Designing a minibinder against a YwqK family antitoxin

How can a small protein grip a β-sheet surface where greasy side chains lie among polar and charged ones? That is the problem posed by this site on the toxin-antitoxin system YwqK family antitoxin from Sulfurimonas sp. All structures and binding effects here are predictions rather than measurements, and they may be mistaken.

Target sequence: MNKKNIISSYPSKNIQIETYQEGDTLVTKFYYDTKNAYVKELTKEKDGTKDVKHFNVDGVLSKQEFFVDGKRHGIETRYLVSKAEKTVKSTKTYHEGKLHGECITYNALGGIIKQEFFVHGKREEKES

Starting 65-residue binder: MEYIYKFPKNISEEDAEKIARLLLKAFKKGEDLDEETLKKNGISKKEIEEYFPFNKENGKYSLKQ

Here is the predicted structure of the unmutated complex.
Amino acid sequence: MNKKNIISSYPSKNIQIETYQEGDTLVTKFYYDTKNAYVKELTKEKDGTKDVKHFNVDGVLSKQEFFVDGKRHGIETRYLVSKAEKTVKSTKTYHEGKLHGECITYNALGGIIKQEFFVHGKREEKES
Amino acid sequence: MEYIYKFPKNISEEDAEKIARLLLKAFKKGEDLDEETLKKNGISKKEIEEYFPFNKENGKYSLKQ
């Protein structure tokens, strides 16, 4: 059974941040100050990578992002939290902390509103 | 486990979250959170004295309350 470490508590005495080891993964939970201890942010760290999930006050996933060696990496996804279903609002692609790849914004029906492409933080222009 | 830090009731939500994250980072390193780190993250000296009234030693703040 993995030892949990309580890092901080709200004035209400509700836990704010706790962390514990789960196998080779360090798990960190950041809570809202609520009676039911809803998770605001869940971080899983392994071998220099971080997977960070963000939730609204109702426990609905709002954003997921990744880091490698402390720098943004891979696909950051933002969700429409007003829907019962998980609906992607936008994605951004990062490499070594900079935008690199596709960045897409969607409407509520899944159609693309905006699509950009970046190379090392610089937006590429499409041919007209 | 013993609480590392319990925030005063008058702390802003923004400052509480910022300090909690700095405490977590220090905890992972086995270190105390220092004043210089707090200042670099926008916590003024006056706020540091208000938030950590009992735990200052040589510019470092205990993770244990």
């Amino acid at each position: 059974m993995n030892k949990k470490n309580i890092i901080s508590s709200y004035p209400s005495k509700n836990i704010q941040i706790e962390t514990y080891q789960e196998g080779d993964t360090l798990v960190t939970k950041f809570y809202y100050d609520t009676k039911n201890a809803y998770v605001k942010e869940l971080t899983k760290e392994k071998d220099g990578t971080k997977d960070v999930k963000h939730f609204n006050v109702d426990g609905v996933l709002s954003k997921q992002e990744f880091f490698v060696d402390g720098k943004r990496h891979g696909i950051e996804t933002r969700y429409l939290v007003s829907k019962a279903e998980k609906t992607v609002k936008s994605t951004k692609t990062y490499h070594e902390g900079k935008l690199h790849g596709e960045c897409i914004t969607y409407n509520a029906l899944g159609g693309i509103i905006k699509q950009e492409f970046f190379v090392h933080g610089k937006r590429e222009e499409k041919e007209s | 486990m013993e609480y590392i830090y319990k925030f005063p009731k008058n702390i802003s939500e923004e400052d509480a979250e910022k300090i909690a994250r700095l405490l977590l980072k220090a905890f992972k390193k086995g270190e105390d959170l220092d004043e210089e780190t707090l200042k670099k993250n926008g916590i003024s000296k006056k706020e540091i004295e208000e938030y950590f009234p009992f735990n200052k030693e040589n510019g470092k703040y205990s993770l244990k309350q």

1. Binder R21, in the first helix, rests on target F30 and forms a salt bridge with target E41. Is the R21N variant predicted to be the better binder? Result: No, predicted worse. No reliable bound arrangement emerges. Asparagine is short and neutral, so it probably gives up both the packing and the charge pair.

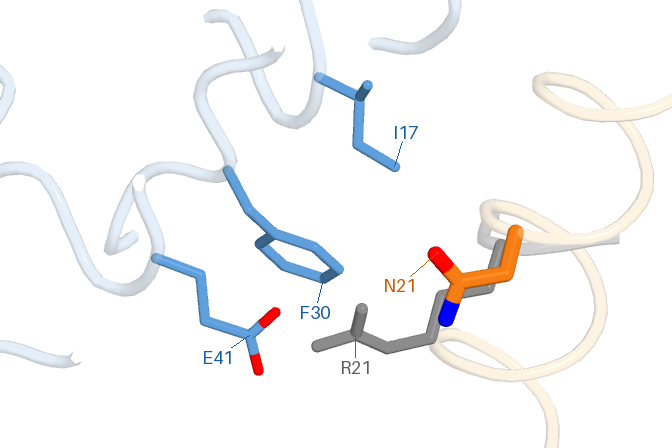
R21N, with the old side chain in gray, the new one in orange and target I17, F30 and E41 in blue. Throughout, dashed lines are the polar contacts of just the one model drawn; a bond that most other predictions lack is treated as absent in the text.

2. Binder K9 grazes target P11, and binder A20 sits against target I17. Is predicted binding preserved, improved or reduced following K9M+A20H? Result: Reduced. The binder cannot be placed with confidence. Histidine may be too large for alanine's space, although the two mutations are not tested separately.

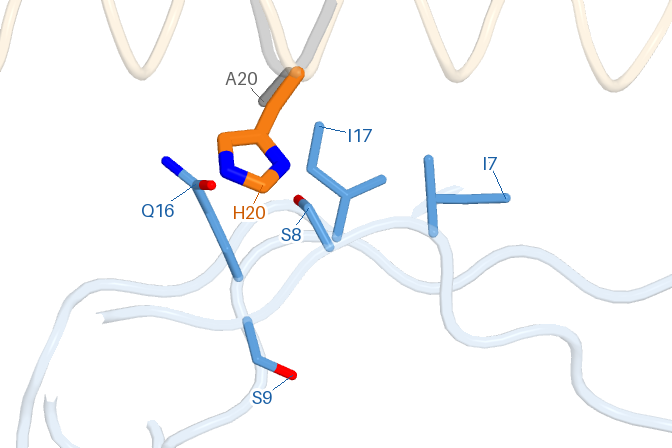
A20H laid onto the earlier design's pose, near target I7, S8, Q16 and I17.

3. Binder Y3 brushes target I6, while binder E17 and R21 lean on target F30 and pair with target K40 and E41, respectively. Is Y3H+E17Q+R21S a predicted improvement over the best design so far? Result: No, it is a step backward. The modelled complex is uncertain. Removing the charges behind two salt bridges is a plausible cause.

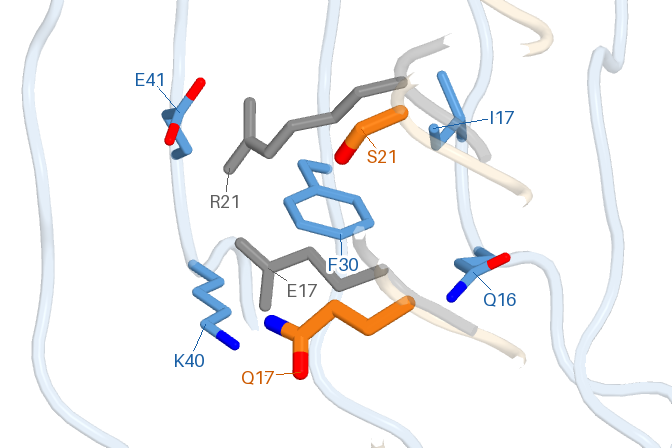
E17Q+R21S with target F30, K40 and E41.

4. Binder A20 touches target I17, and binder F27 covers target N5, I7 and T19. Would switching to A20F+F27L be expected to improve binding? Result: No, a large setback. No convincing complex forms in the prediction. Crowding at position 20, lost aromatic surface at 27, or both could be responsible.

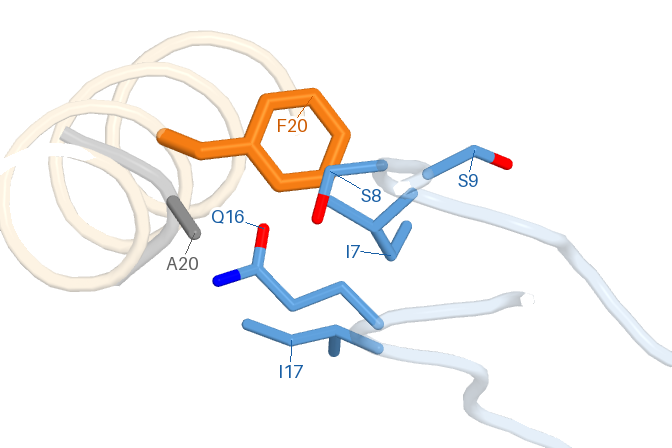
A20F laid onto the earlier design's pose, near target I7, S8, Q16 and I17.

5. Binder L24 nestles among target I7, I17, T19 and T28. Is the L24Y variant predicted to bind better? Result: No, predicted worse. Its position on the target is unresolved. A long, rigid ring with a polar tip probably suits this patch less well than leucine does.

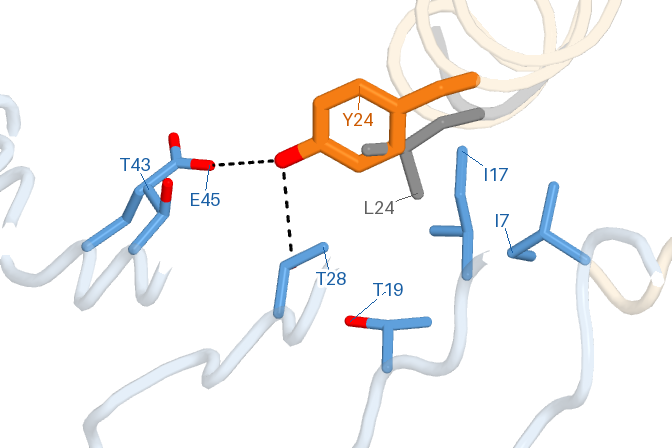
L24Y with target I7, I17, T19, T28 and E45.

6. The methyl group of binder A20, in the first helix, meets target I17. Is predicted binding preserved, improved or reduced following A20G? Result: Improved, and A20G is carried forward. G20 lightly touches target I7, S8, Q16 and I17. Binder F7 gains packing against target S8, and the backbone of binder A16 hydrogen-bonds to target Q16. Glycine usually destabilizes a helix, but here losing the methyl may let the helix settle closer to the sheet. That would also fit the setbacks with histidine and phenylalanine.

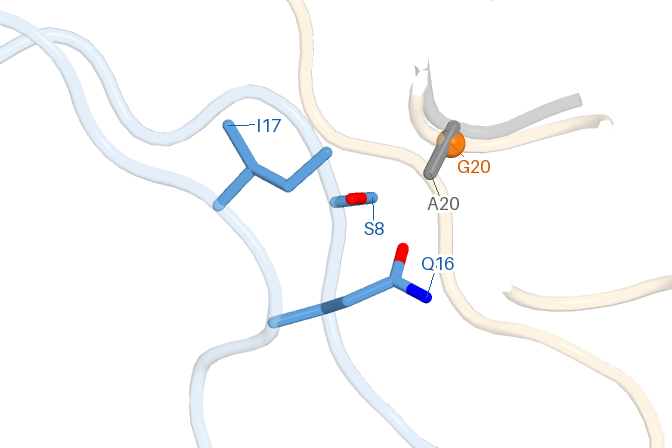
A20G with target S8, Q16 and I17.

7. Binder Y5, in the N-terminal loop, makes backbone hydrogen bonds with target I7 and S9, and binder L24 contacts target I7, I17 and T28. Is Y5F+L24Y a predicted improvement over the best design so far? Result: No, it is a step backward. Y24 keeps target I17 and T28 and hydrogen-bonds to T28 and E45, but leaves I7. The backbone bonds from binder position 5 to target I7 and from binder F7 to target S9 disappear. The new polar contacts apparently do not repay these losses.

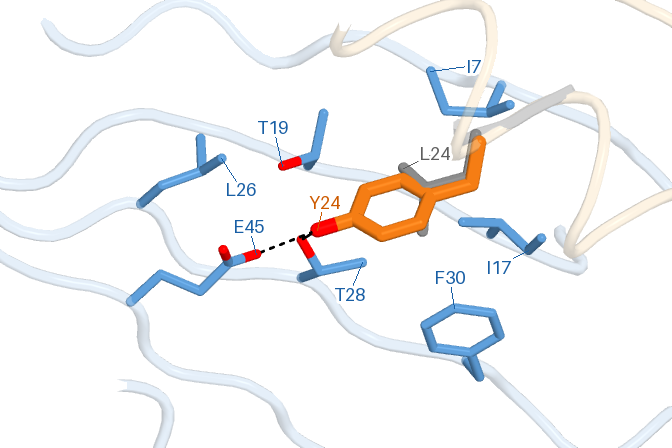
L24Y with target I7, I17, T28 and E45.

8. Binder F27 lies across target N5, I7 and T19. Would switching to F27Y be expected to improve binding? Result: No, it is a lateral change and is not adopted here. Tyrosine retains the packing and adds a hydrogen bond to target N5, while binder I11 gains contact with target P11. The new bond may merely replace one with water.

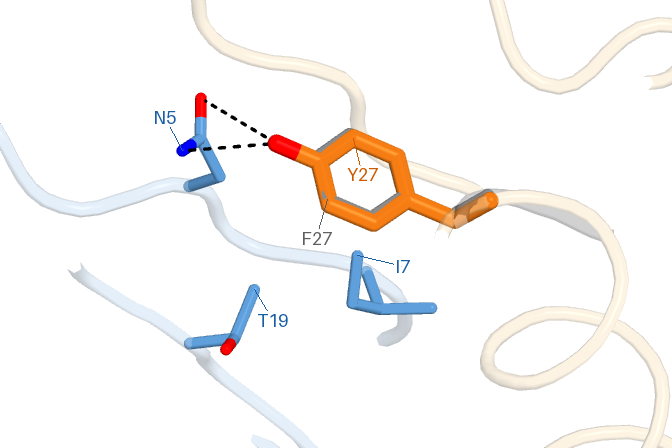
F27Y with target N5, I7 and T19.

9. Binder E17 leans on target F30 and pairs with target K40. Is the E17L variant predicted to be the better binder? Result: No, predicted worse. Leucine still touches F30, but the salt bridge is gone, which suggests that the negative charge matters more here than added hydrophobicity.

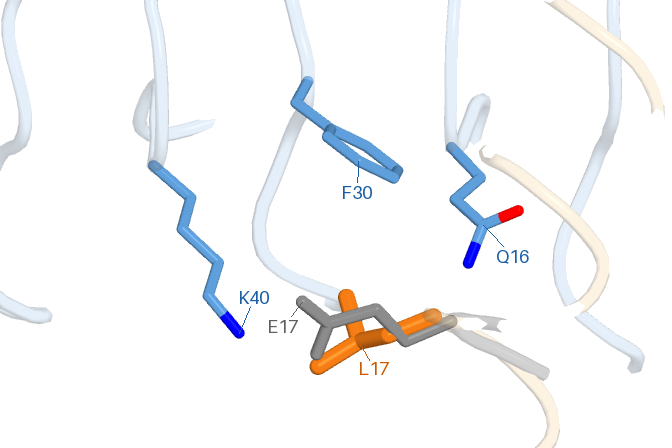
E17L with target Q16, F30 and K40.

10. Binder F7 contacts target S8, P11 and Q16 and shares a backbone bond with target S9. Binder E17 engages target F30 and K40, and binder L24 meets target I7, I17 and T28. Is predicted binding preserved, improved or reduced following F7Q+E17Q+L24W? Result: Greatly reduced. No trustworthy placement is found. A lost ring, a lost charge and extra bulk could each contribute.

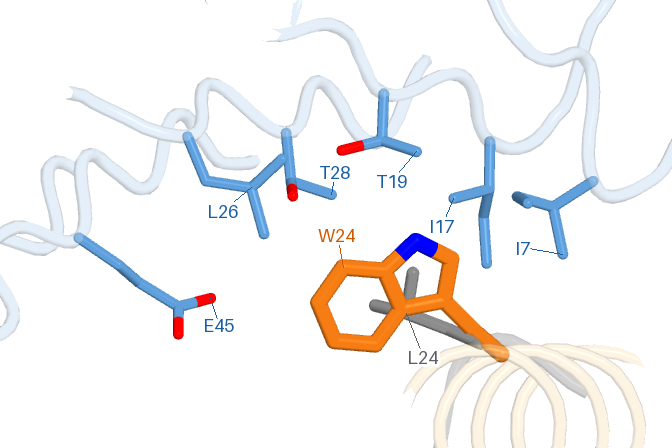
L24W laid onto the earlier design's pose, near target I7, I17, T19 and T28.

11. The ring of binder F7 touches target S8, P11 and Q16, whereas binder P53, in a strand, has no lasting target contact. Is F7M+P53K a predicted improvement over the best design so far? Result: Yes, an improvement, and both mutations are kept. M7 holds the backbone bond to target S9 and lies against target Y10 and P11. Binder Y3 gains packing with target I6 and S9, and binder I4 gains a backbone bond to target I6. Flexible methionine may help the loop follow the target strand. K53 still makes no steady contact, but it could act through the binder's fold.

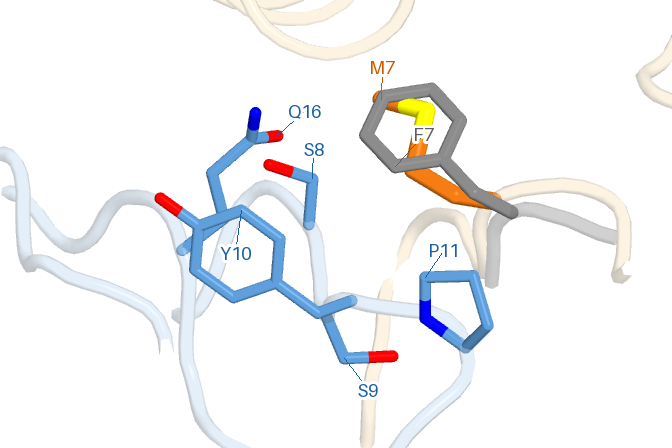
F7M with target S8, S9, Y10, P11 and Q16.

12. Binder M1 now rests on target I15, and binder L23, in the first helix, skims target I7 and S8. Would switching to M1T+L23W be expected to improve binding? Result: No, a large setback. T1 only grazes target N5, while W23 presses against target I7. The loss of methionine's packing may hurt, or tryptophan may hinder the helix's close approach.

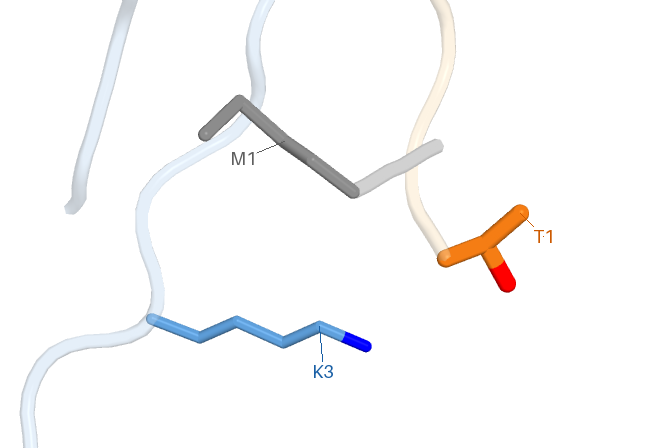
M1T near target K3, with the old binder laid onto the new pose.

13. Binder Y5 pairs its backbone with target I7 and S9, binder K25 has no steady partner on the target, and binder F27 covers target N5, I7 and T19. Is Y5N+K25E+F27Y predicted to be the better binder? Result: Yes, predicted better, and all three mutations are kept. Binder N5 hydrogen-bonds to the backbone of target I7 and S9 and touches S8. Y27 adds its bond to target N5, and E25 stays out of steady contact. Binder K6 replaces binder I11 against target P11, and binder I4 loses target I6 and I7. Since F27Y alone made little difference earlier, the gain may come from the other mutations or from the combination.

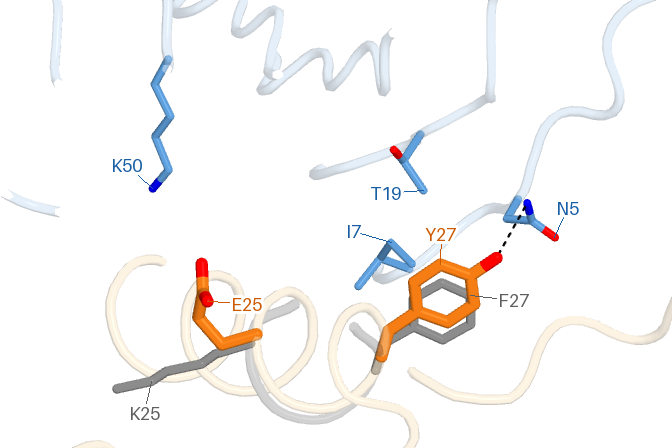
F27Y+K25E with target N5, I7, T19 and K50.

14. Binder N5 runs along target I7, S8 and S9, and binder E17 engages target F30 and K40. Is predicted binding preserved, improved or reduced following N5Q+E17F? Result: Reduced. Q5 makes backbone bonds to target I7 and S9 but leaves S8. F17 touches target F30 and K40 without a salt bridge, and binder L24 trades target I7 and I17 for F30. As with E17L, the missing charge is a likely contributor.

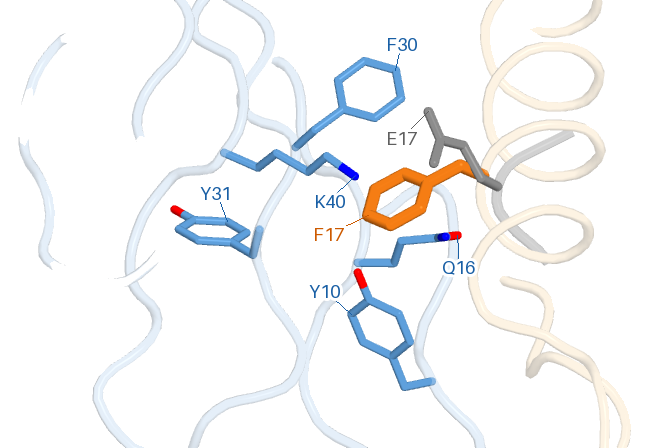
E17F with target Q16, F30 and K40.

15. Binder E17 contacts target F30 and K40, while binder E47, in the third helix, has no lasting target contact. Is E17D+E47M a predicted improvement over the best design so far? Result: Yes, an improvement, and both mutations are kept. D17 preserves the packing and the salt bridge, M47 makes no steady contact, and binder I11 returns to target P11. A shorter acid appears sufficient, but these small contact changes do not clearly explain the gain.

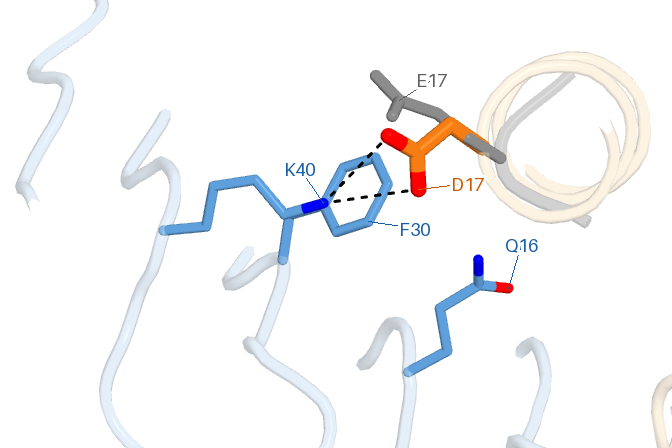
E17D with target Q16, F30 and K40.

16. Binder N5 makes backbone bonds with target I7 and S9, and binder P8 brushes target P11. Would switching to N5T+P8V be expected to improve binding? Result: No, a setback. V8 still brushes P11, but T5 keeps only the S9 bond. Binder M7 loses target S9 and Y10, and binder K6 approaches the similarly charged target K13. Two β-branched residues, one replacing a rigid proline, may pull the loop out of alignment.

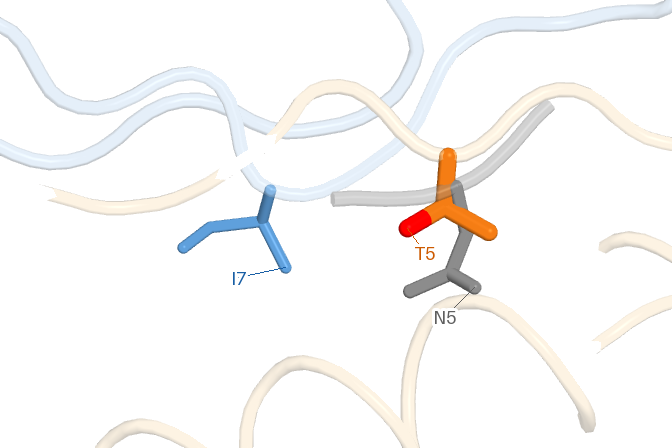
N5T with target I7.

17. Binder E2 and Y3, near the N-terminus, make only glancing contact with target I6. Is E2R+Y3E predicted to be the better binder? Result: No, predicted comparable, and the mutations are not kept. Neither new residue holds a target contact, which probably explains why such large chemical changes matter so little.

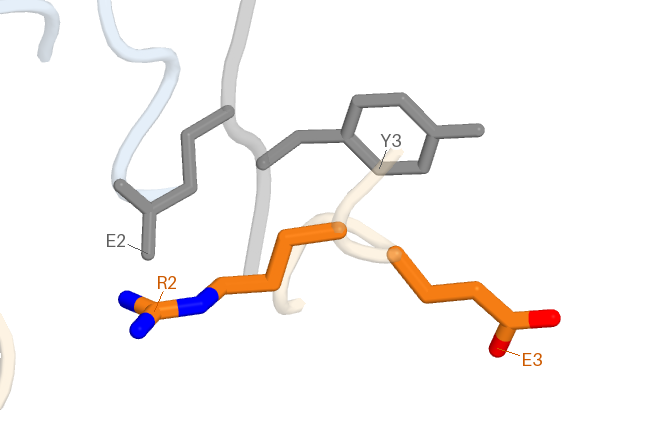
E2R+Y3E, with the old binder laid onto the new pose and no target residue close enough to draw.

The best design overall is the variant from question 15, carrying Y5N+F7M+E17D+A20G+K25E+F27Y+E47M+P53K. It is predicted to bind far better than the starting design, and its interface is modelled with confidence.

Final sequence: MEYINKMPKNISEEDADKIGRLLLEAYKKGEDLDEETLKKNGISKKMIEEYFKFNKENGKYSLKQ

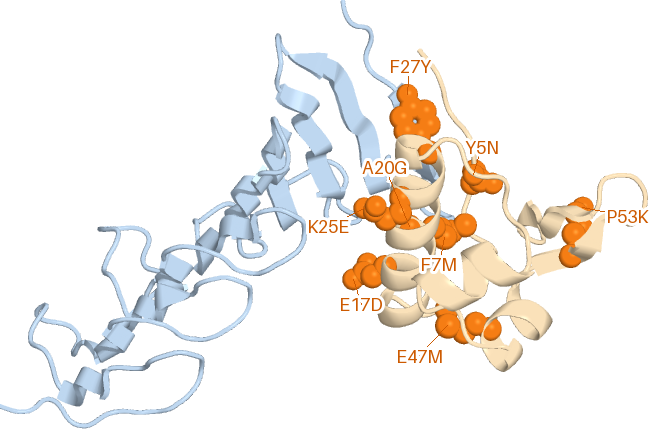
The final complex, with the target in pale blue, the binder in pale orange and side chains that differ from the start as orange spheres.

The predictions favor a binder that lays a helix close against the sheet and runs a loop along the target's N-terminal strand. On the helix, they favor glycine at 20, leucine at 24 against target I7, I17 and T28, and phenylalanine or tyrosine at 27 over target N5, I7 and T19. Charge pairs border this core: an acid at binder 17 meets target K40, and arginine at 21 meets target E41, with both resting on target F30. Binder K28 contacts target L26 and E45, though no variant tests its importance.

In the loop, the predictions favor backbone hydrogen bonds from binder positions 5 and 7 to the target strand at I7 and S9. The best design has asparagine and methionine there, with the methionine against target Y10 and P11, although neither mutation is tested alone. The changes to avoid, by these predictions, are removing the charge at 17 or 21, placing a large ring at 24 and, on the evidence of combined mutations, adding bulk at 20 or 23 or disturbing the loop's backbone pairing.